A lysine juts from a helix otherwise dominated by acidic side chains and leucines, and it is the landmark of this site on phosphoribosyl-ATP diphosphatase. Facing it is a helical minibinder of 81 residues.

Target sequence: MNPIVKALLEFNQAFEIPKLDNPGLGTDELIELRIKLLTEEVEEYAEAARNGDMVEILDALADIGYILAGTIINHGMQDIYDDAFNEVHRSNMAKLVNGKVIRREDGKVLKPKGWQPPQLAQFLEE

Starting binder: QSPERRAIRKGLRRQAADVANAALNMDLLNGGGPIDEKVAAIRRLAAKVLPLMSPENRRDFTAALEEDIQILRDVAARKSQ

In silico complex, binder last:
Amino acid sequence: MNPIVKALLEFNQAFEIPKLDNPGLGTDELIELRIKLLTEEVEEYAEAARNGDMVEILDALADIGYILAGTIINHGMQDIYDDAFNEVHRSNMAKLVNGKVIRREDGKVLKPKGWQPPQLAQFLEE
Amino acid sequence: QSPERRAIRKGLRRQAADVANAALNMDLLNGGGPIDEKVAAIRRLAAKVLPLMSPENRRDFTAALEEDIQILRDVAARKSQ
Repeated sequence: MNPIVKALLEFNQAFEIPKLDNPGLGTDELIELRIKLLTEEVEEYAEAARNGDMVEILDALADIGYILAGTIINHGMQDIYDDAFNEVHRSNMAKLVNGKVIRREDGKVLKPKGWQPPQLAQFLEE
Repeated sequence: QSPERRAIRKGLRRQAADVANAALNMDLLNGGGPIDEKVAAIRRLAAKVLPLMSPENRRDFTAALEEDIQILRDVAARKSQ
């Protein structure tokens, strides 16, 4: 299990915060609350980065991770998130040909023949 | 404001969101209800933590909580149309 998700599960258990056991959409209210939290922390990162404040950059990045983990848990995705992340990673790394990125004249990364986008729907069937 | 107070306020803002989130999760698992019942549940849960706070921290926590409650009411109003 991802260490950040594990930390948030431990937090939620200690504070008796209920969670979904299986993936779910949740309510519009839950969704909008998580959107607000993610947006605010991204804005705090942007301010820290624009100010050149390395301590605040690190703090904002850790907080984004914390809010991301809570959002994963709100959707009941804690048991499938690592598999989904690894599938996204597979898709990105599959763009390499003989360990190298192939680029167009404009610098855009080309996908090799047979490349597949992330296949995530399979994880939601469980 | 001091760096220490800024850090405390950030923590209180997150704690207010955690209270709202927990109450909304409990509402979801119980089949869901109208927005006024959700807000009442949020306030009941907040009332359990408020006595543990200084007056200054209660003020900052409550301001953050009311901001979140207003967002939730705005969402519910859009869905009622």

Every structure and change in binding described here is computed, not measured. Each variant carries one or two swaps in the binder and is compared with the template, the best design so far.

## Asn25 to Val

Does swapping Asn25 to Val cost us any binding?

Result: No, it is predicted to gain binding. Asparagine hydrogen-bonds to the target's Asn74 and Pro18 backbone. Valine gives up those bonds and rests against target Pro18 and Leu30, while binder Leu28 gains contact with target Leu20 and Leu30. This greasy patch seems to suit a nonpolar side chain. The variant becomes the template.

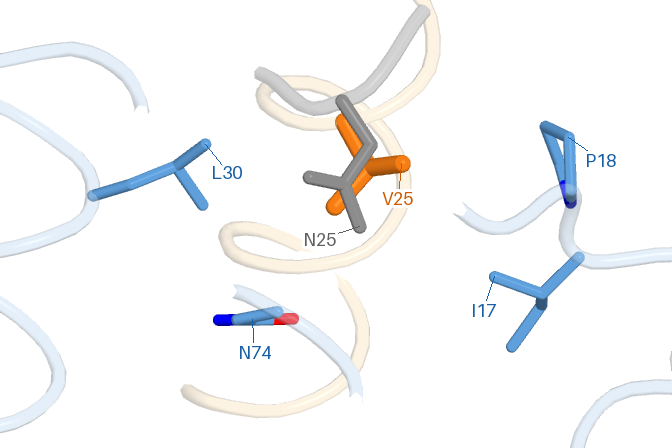
Asn25 to Val, with the old side chain gray, the new one orange, and target Ile17, Pro18, Leu30 and Asn74 blue. Here and below, any dashes link polar atoms that lie close in one sampled model; the discussion ignores those that don't recur across predictions.

## Ala20 to Val

If the Ala20 to Val variant were made, would it lose grip?

Result: No, its modelled grip stays about the same. Alanine only grazes target Leu33 and valine sits against it, but the added contact brings no clear benefit. The template keeps alanine.

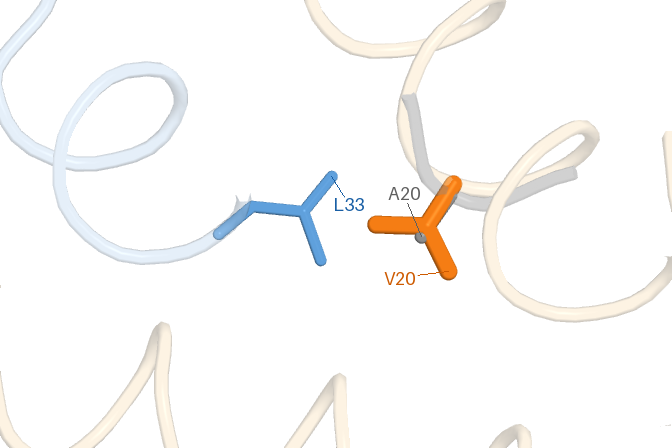
Ala20 to Val beside target Leu33.

## Lys38 to Arg

What does Lys38 to Arg do to binding?

Result: Predicted binding becomes weaker. Both side chains form a salt bridge with target Glu29, but only lysine also lies snugly against it, so fit may matter alongside charge. Lysine stays.

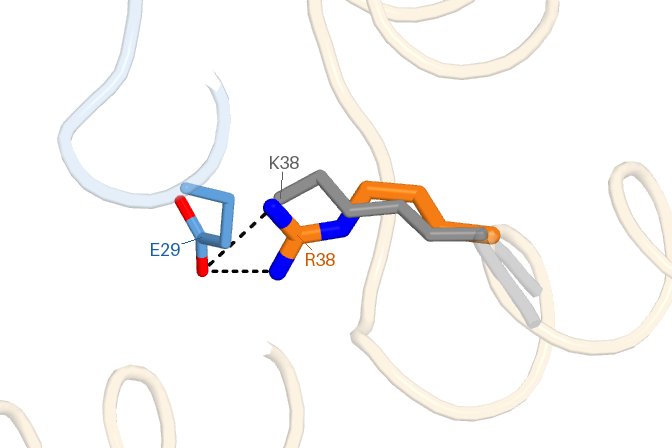
Lys38 to Arg beside target Glu29.

## Ala17 to Trp

True or false: would Ala17 to Trp outperform the template?

Result: False, it is expected to bind far worse. Alanine touches target Leu37, and tryptophan spreads onto Leu33 and Arg34 as well. Binder Asn21 loses its contacts with those same two residues, suggesting that the big ring crowds out a neighbor.

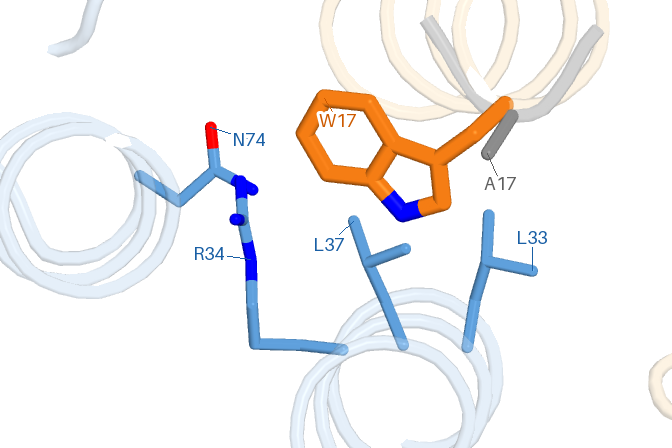
Ala17 to Trp among target Leu33, Arg34, Leu37 and Asn74.

## Arg14 to Leu, Asn21 to Met

Do Arg14 to Leu and Asn21 to Met give the target a stronger partner?

Result: No, a far weaker one is predicted. In the template, the arginine leans on target Tyr66 and Ile67, and the asparagine hydrogen-bonds to target Arg34 and Asn74. The variant cannot be placed reliably, and neither swap can be blamed alone.

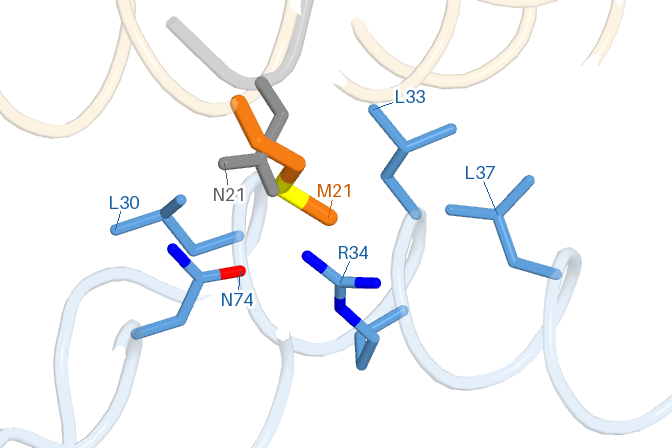
Asn21 to Met near target Leu33, Arg34 and Asn74.

## Leu72 to Asn

Judge the Leu72 to Asn variant: does binding drop?

Result: Yes, computed binding drops steeply. Leucine rests on target Glu29, whereas with asparagine no dependable bound arrangement emerges. That single contact does not explain so large an effect.

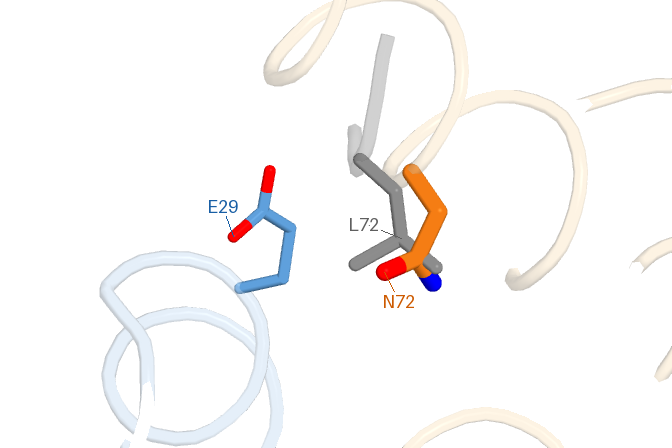
Leu72 to Asn beside target Glu29.

## Leu24 to Phe

Does Leu24 to Phe cost us anything?

Result: Yes, much predicted binding is lost. Phenylalanine keeps leucine's contacts with target Glu29 and Leu30 and adds Thr27. However, binder Asn21 and Leu28 each lose some packing, and binder Lys38 loses its salt bridge. The ring is probably too bulky here.

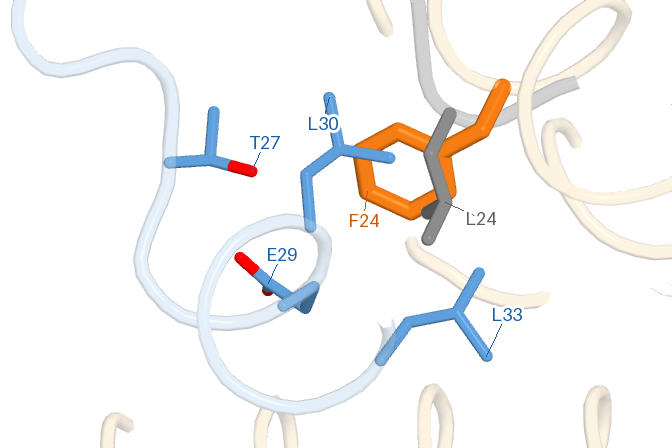
Leu24 to Phe among target Thr27, Glu29, Leu30 and Leu33.

## Lys10 to Arg

Would a Lys10 to Arg variant lose grip on the target?

Result: No, its expected grip is about the same. Lysine pairs with target Glu41, Glu44, Asp59 and Asp63, and arginine with Glu44, Glu56 and Asp59. Either positive side chain appears to satisfy this acidic cluster. The template keeps lysine.

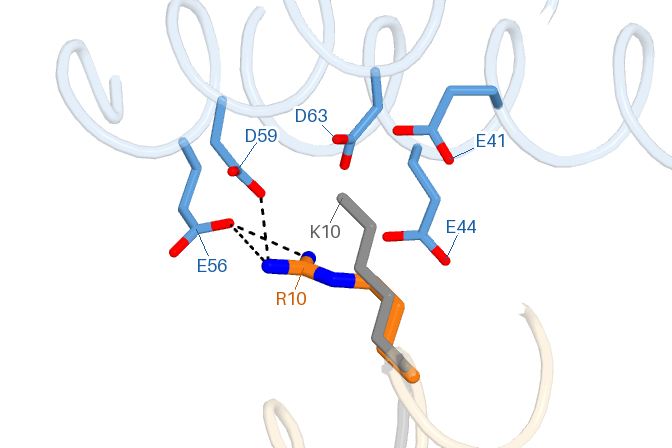
Lys10 to Arg among target Glu41, Glu44, Glu56, Asp59 and Asp63.

## Leu28 to Lys

What consequence does Leu28 to Lys have for binding?

Result: Modelled binding becomes much weaker. Leucine touches target Leu20, Thr27 and Leu30, while lysine meets only Gly26 and Thr27. Losing nonpolar contact with the target's leucines is the likely cost.

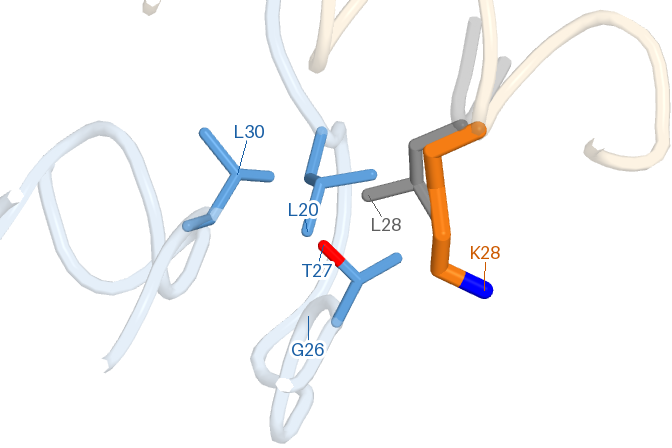
Leu28 to Lys near target Leu20, Gly26, Thr27 and Leu30.

## Ala20 to Val, Met26 to Gln

True or false: would Ala20 to Val with Met26 to Gln beat the template?

Result: True, the pair is predicted to bind better. Valine again settles on target Leu33, and glutamine, like methionine, lies against target Pro18. Valine alone made no clear difference, which points to glutamine or the combination, though the contacts leave the reason unclear. Elsewhere, binder Arg6 gains a salt bridge to target Glu47. Both swaps enter the template.

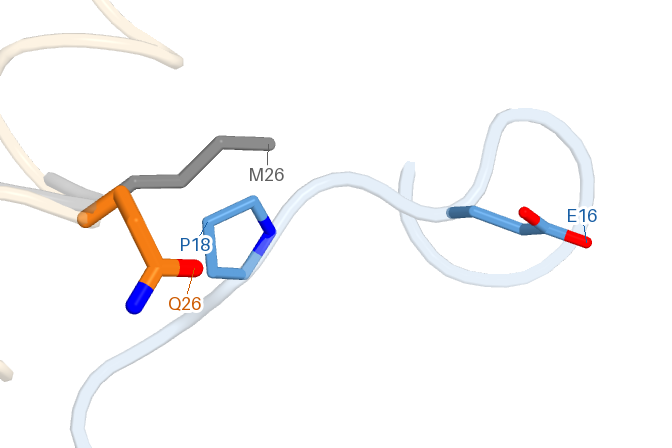
Met26 to Gln beside target Glu16 and Pro18.

## Lys79 to Asn

Does Lys79 to Asn give the target a stronger partner?

Result: Yes, a stronger one, by prediction. Lysine's packing and salt bridge with target Asp28 give way to a hydrogen bond with the same residue. A short, neutral side chain may fit better at this end of the third helix. The swap is carried forward.

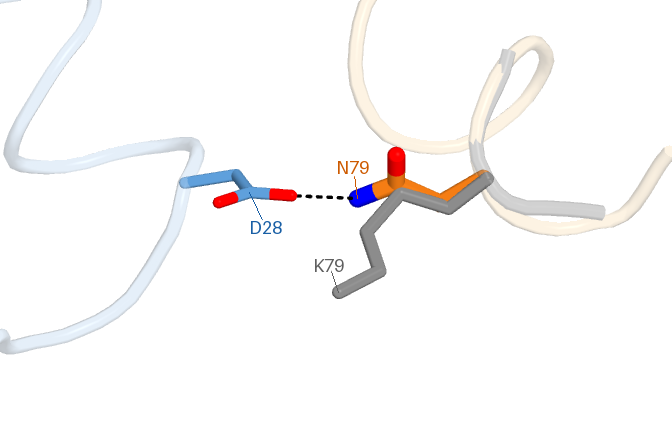
Lys79 to Asn beside target Asp28.

## Arg6 to Gln

Consider Arg6 to Gln: does binding drop?

Result: Yes, predicted binding drops. Arginine forms a salt bridge with target Glu47, while neutral glutamine finds no lasting partner. The charge pair seems useful, and arginine stays.

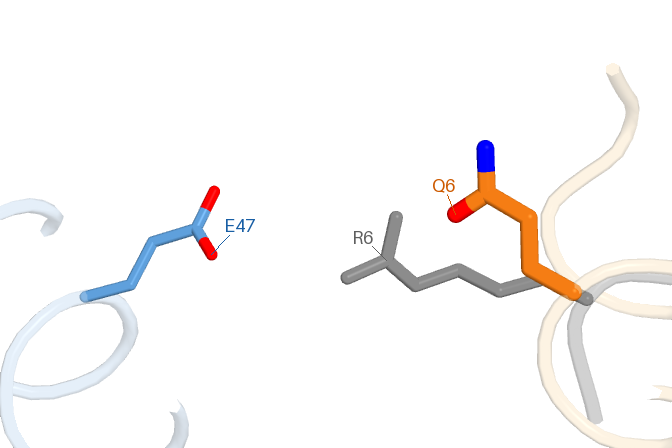
Arg6 to Gln near target Glu47.

## Ala22 to Val

Is there a binding cost to swapping Ala22 to Val?

Result: No cost; computed binding roughly holds. Alanine skims target Ile17 and Pro18. Valine makes fuller contact with Ile17, but binder Val25 loses touch with target Lys19, perhaps offsetting it. The template is unchanged.

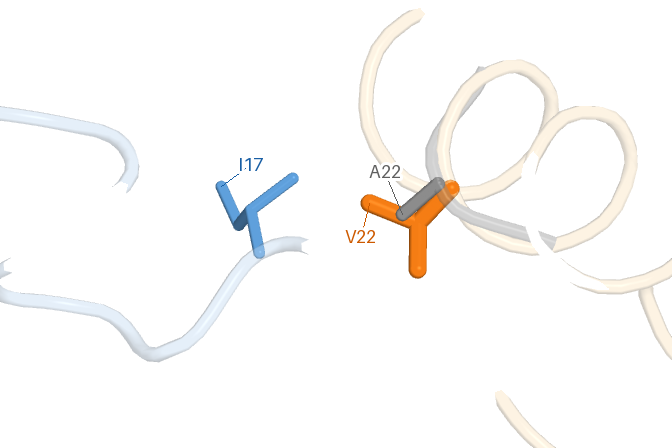
Ala22 to Val beside target Ile17.

## Glu67 to Gln, Asp68 to Ser

With Glu67 to Gln and Asp68 to Ser, would the binder lose grip?

Result: Yes, its grip is expected to loosen. The glutamate's salt bridge to target Lys36, our landmark lysine, disappears, and serine only brushes target Leu33, where aspartate made firm contact. Binder Arg13 also loses its bridge to target Glu40. Removing negative charge near the lysine plausibly hurts, but the swaps cannot be separated.

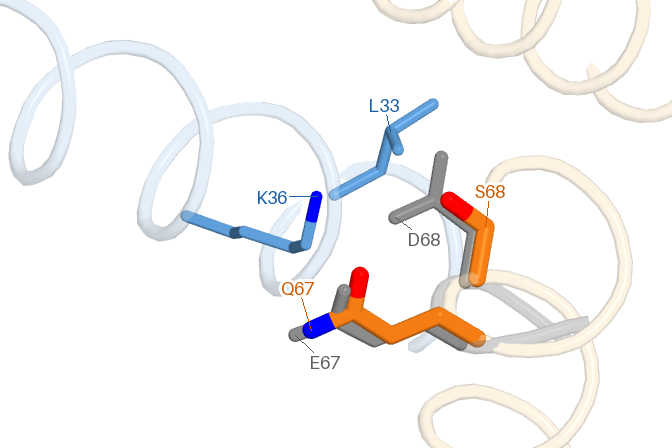
Glu67 to Gln and Asp68 to Ser near target Leu33 and Lys36.

## Val75 to Tyr

How does Val75 to Tyr affect binding?

Result: Predicted binding becomes far weaker. Valine nestles among target Asp28, Glu29 and Glu32. Tyrosine leaves Glu29 and hydrogen-bonds to Asp28, which loses its bond to binder Asn79. The larger side chain seems to compete with its neighbor.

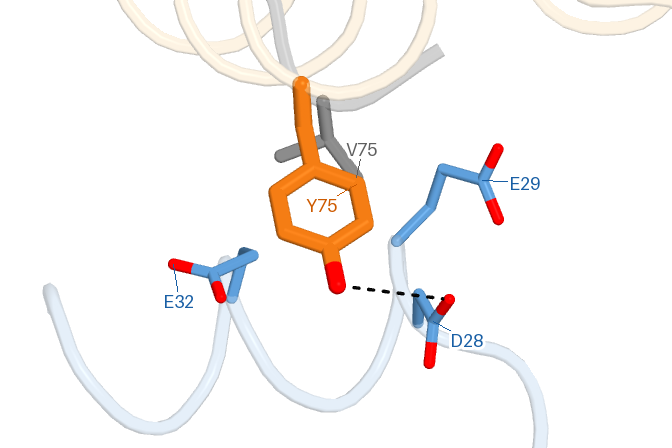
Val75 to Tyr among target Asp28, Glu29 and Glu32.

## Arg13 to Phe, Ala17 to Arg

True or false: would Arg13 to Phe with Ala17 to Arg outperform the template?

Result: False, its predicted binding falls far short, and no trustworthy complex emerges. Phenylalanine cannot keep the salt bridge to target Glu40, and arginine brings bulk and charge where alanine met target Leu37. Either could be responsible.

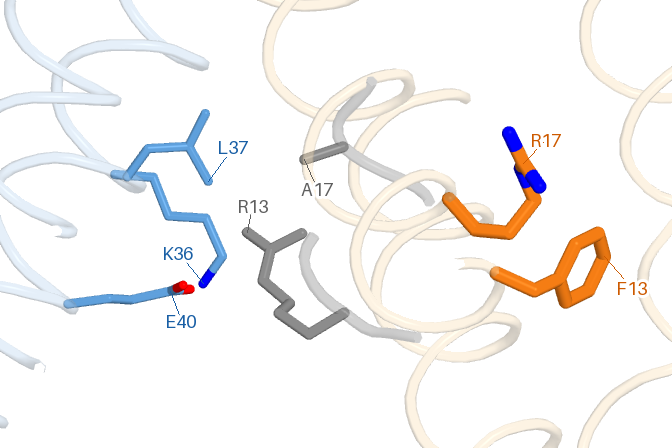
Arg13 to Phe and Ala17 to Arg, laid onto the template's pose near target Lys36, Leu37 and Glu40.

## Leu72 to Ser

Does Leu72 to Ser make a stronger partner for the target?

Result: No, a roughly equivalent one is predicted. Serine still touches target Glu29, and binder Ile71 and Arg78 pick up contacts with target Glu32. A large nonpolar side chain thus seems unnecessary here, though why asparagine fares so differently remains unexplained. Leucine stays.

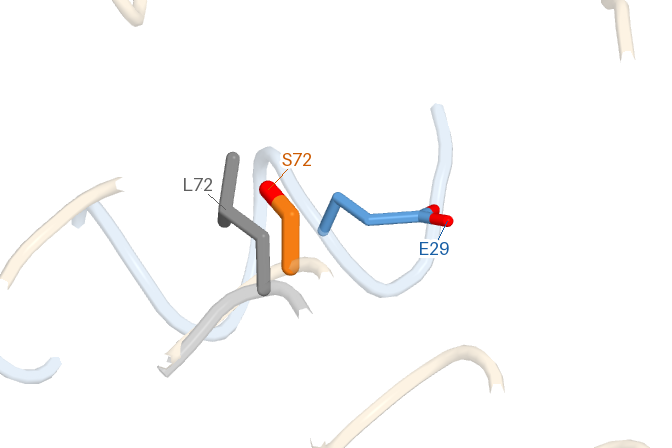
Leu72 to Ser beside target Glu29.

## Leu24 to Asn, Asp68 to Met

Judge Leu24 to Asn with Asp68 to Met: does binding drop?

Result: Yes, modelled binding drops sharply. Asparagine trades leucine's contact with target Glu29 for a hydrogen bond to target Asn74, while methionine stays on target Leu33. The whole binder shifts, and its Lys10 loses target Glu41 and Asp63 while gaining Glu56. The shift may explain the loss, but neither swap is tested alone.

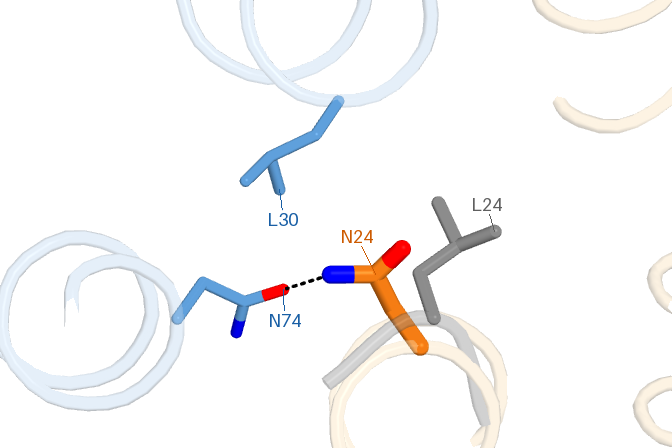
Leu24 to Asn near target Leu30 and Asn74, with the old binder laid onto the new pose.

## Lys10 to Glu, Lys38 to Tyr

Do Lys10 to Glu and Lys38 to Tyr cost us binding?

Result: Yes, a large loss is predicted, and the binder's placement becomes uncertain. Glutamate would face the target's acidic cluster with a like charge, and tyrosine cannot form a salt bridge with target Glu29. Both may contribute.

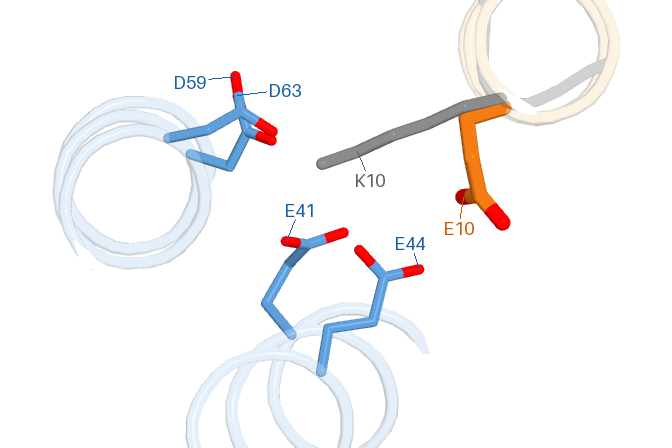
Lys10 to Glu, laid onto the template's pose among target Glu41, Glu44, Asp59 and Asp63.

## What the target wants

The best design combines Ala20 to Val, Asn25 to Val, Met26 to Gln and Lys79 to Asn, and is predicted to bind far better than the start, in a confidently modelled complex.

Final binder: QSPERRAIRKGLRRQAADVVNAALVQDLLNGGGPIDEKVAAIRRLAAKVLPLMSPENRRDFTAALEEDIQILRDVAARNSQ

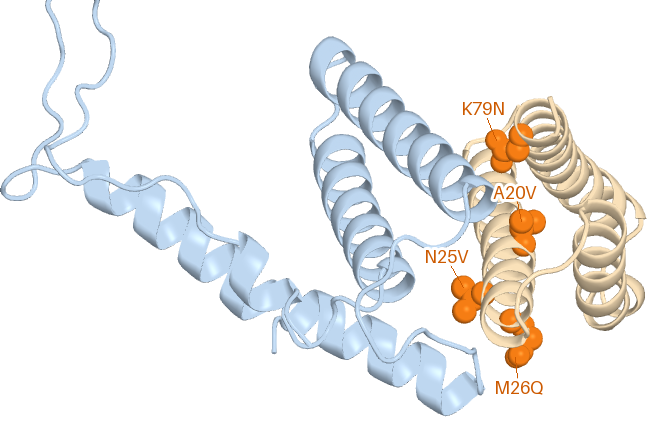
The final complex, with the target pale blue, the binder pale orange and side chains that differ from the start as orange spheres.

The predictions favor a first helix that begins with positive charge. Binder Arg6, Arg13 and Arg14 pair with target Glu47, Glu40 and Asp63, respectively, and either lysine or arginine at position 10 serves the acidic cluster. Further along the binder, they favor modestly sized nonpolar side chains: Ala17, Leu24, Val25 and Leu28 cover the target's leucines and its Pro18 loop. Among them, binder Asn21 supplies hydrogen bonds, and Gln26 is favored in the company of Val20.

On the binder's other helices, the predictions prefer Lys38 opposite target Glu29, acidic residues at 67 and 68 near target Lys36, and compact Val75 and Asn79 beside target Asp28. There is some freedom at binder positions 20 and 22, which accept alanine or valine, and at 72, which accepts leucine or serine but not asparagine.

The predictions argue against aromatic rings at binder positions 17, 24 and 75, lysine at 28, and stripping positive charge from the start of the first helix. Each of those rings makes a new interaction while a neighbor loses one, so a swap is best judged by what happens around it too.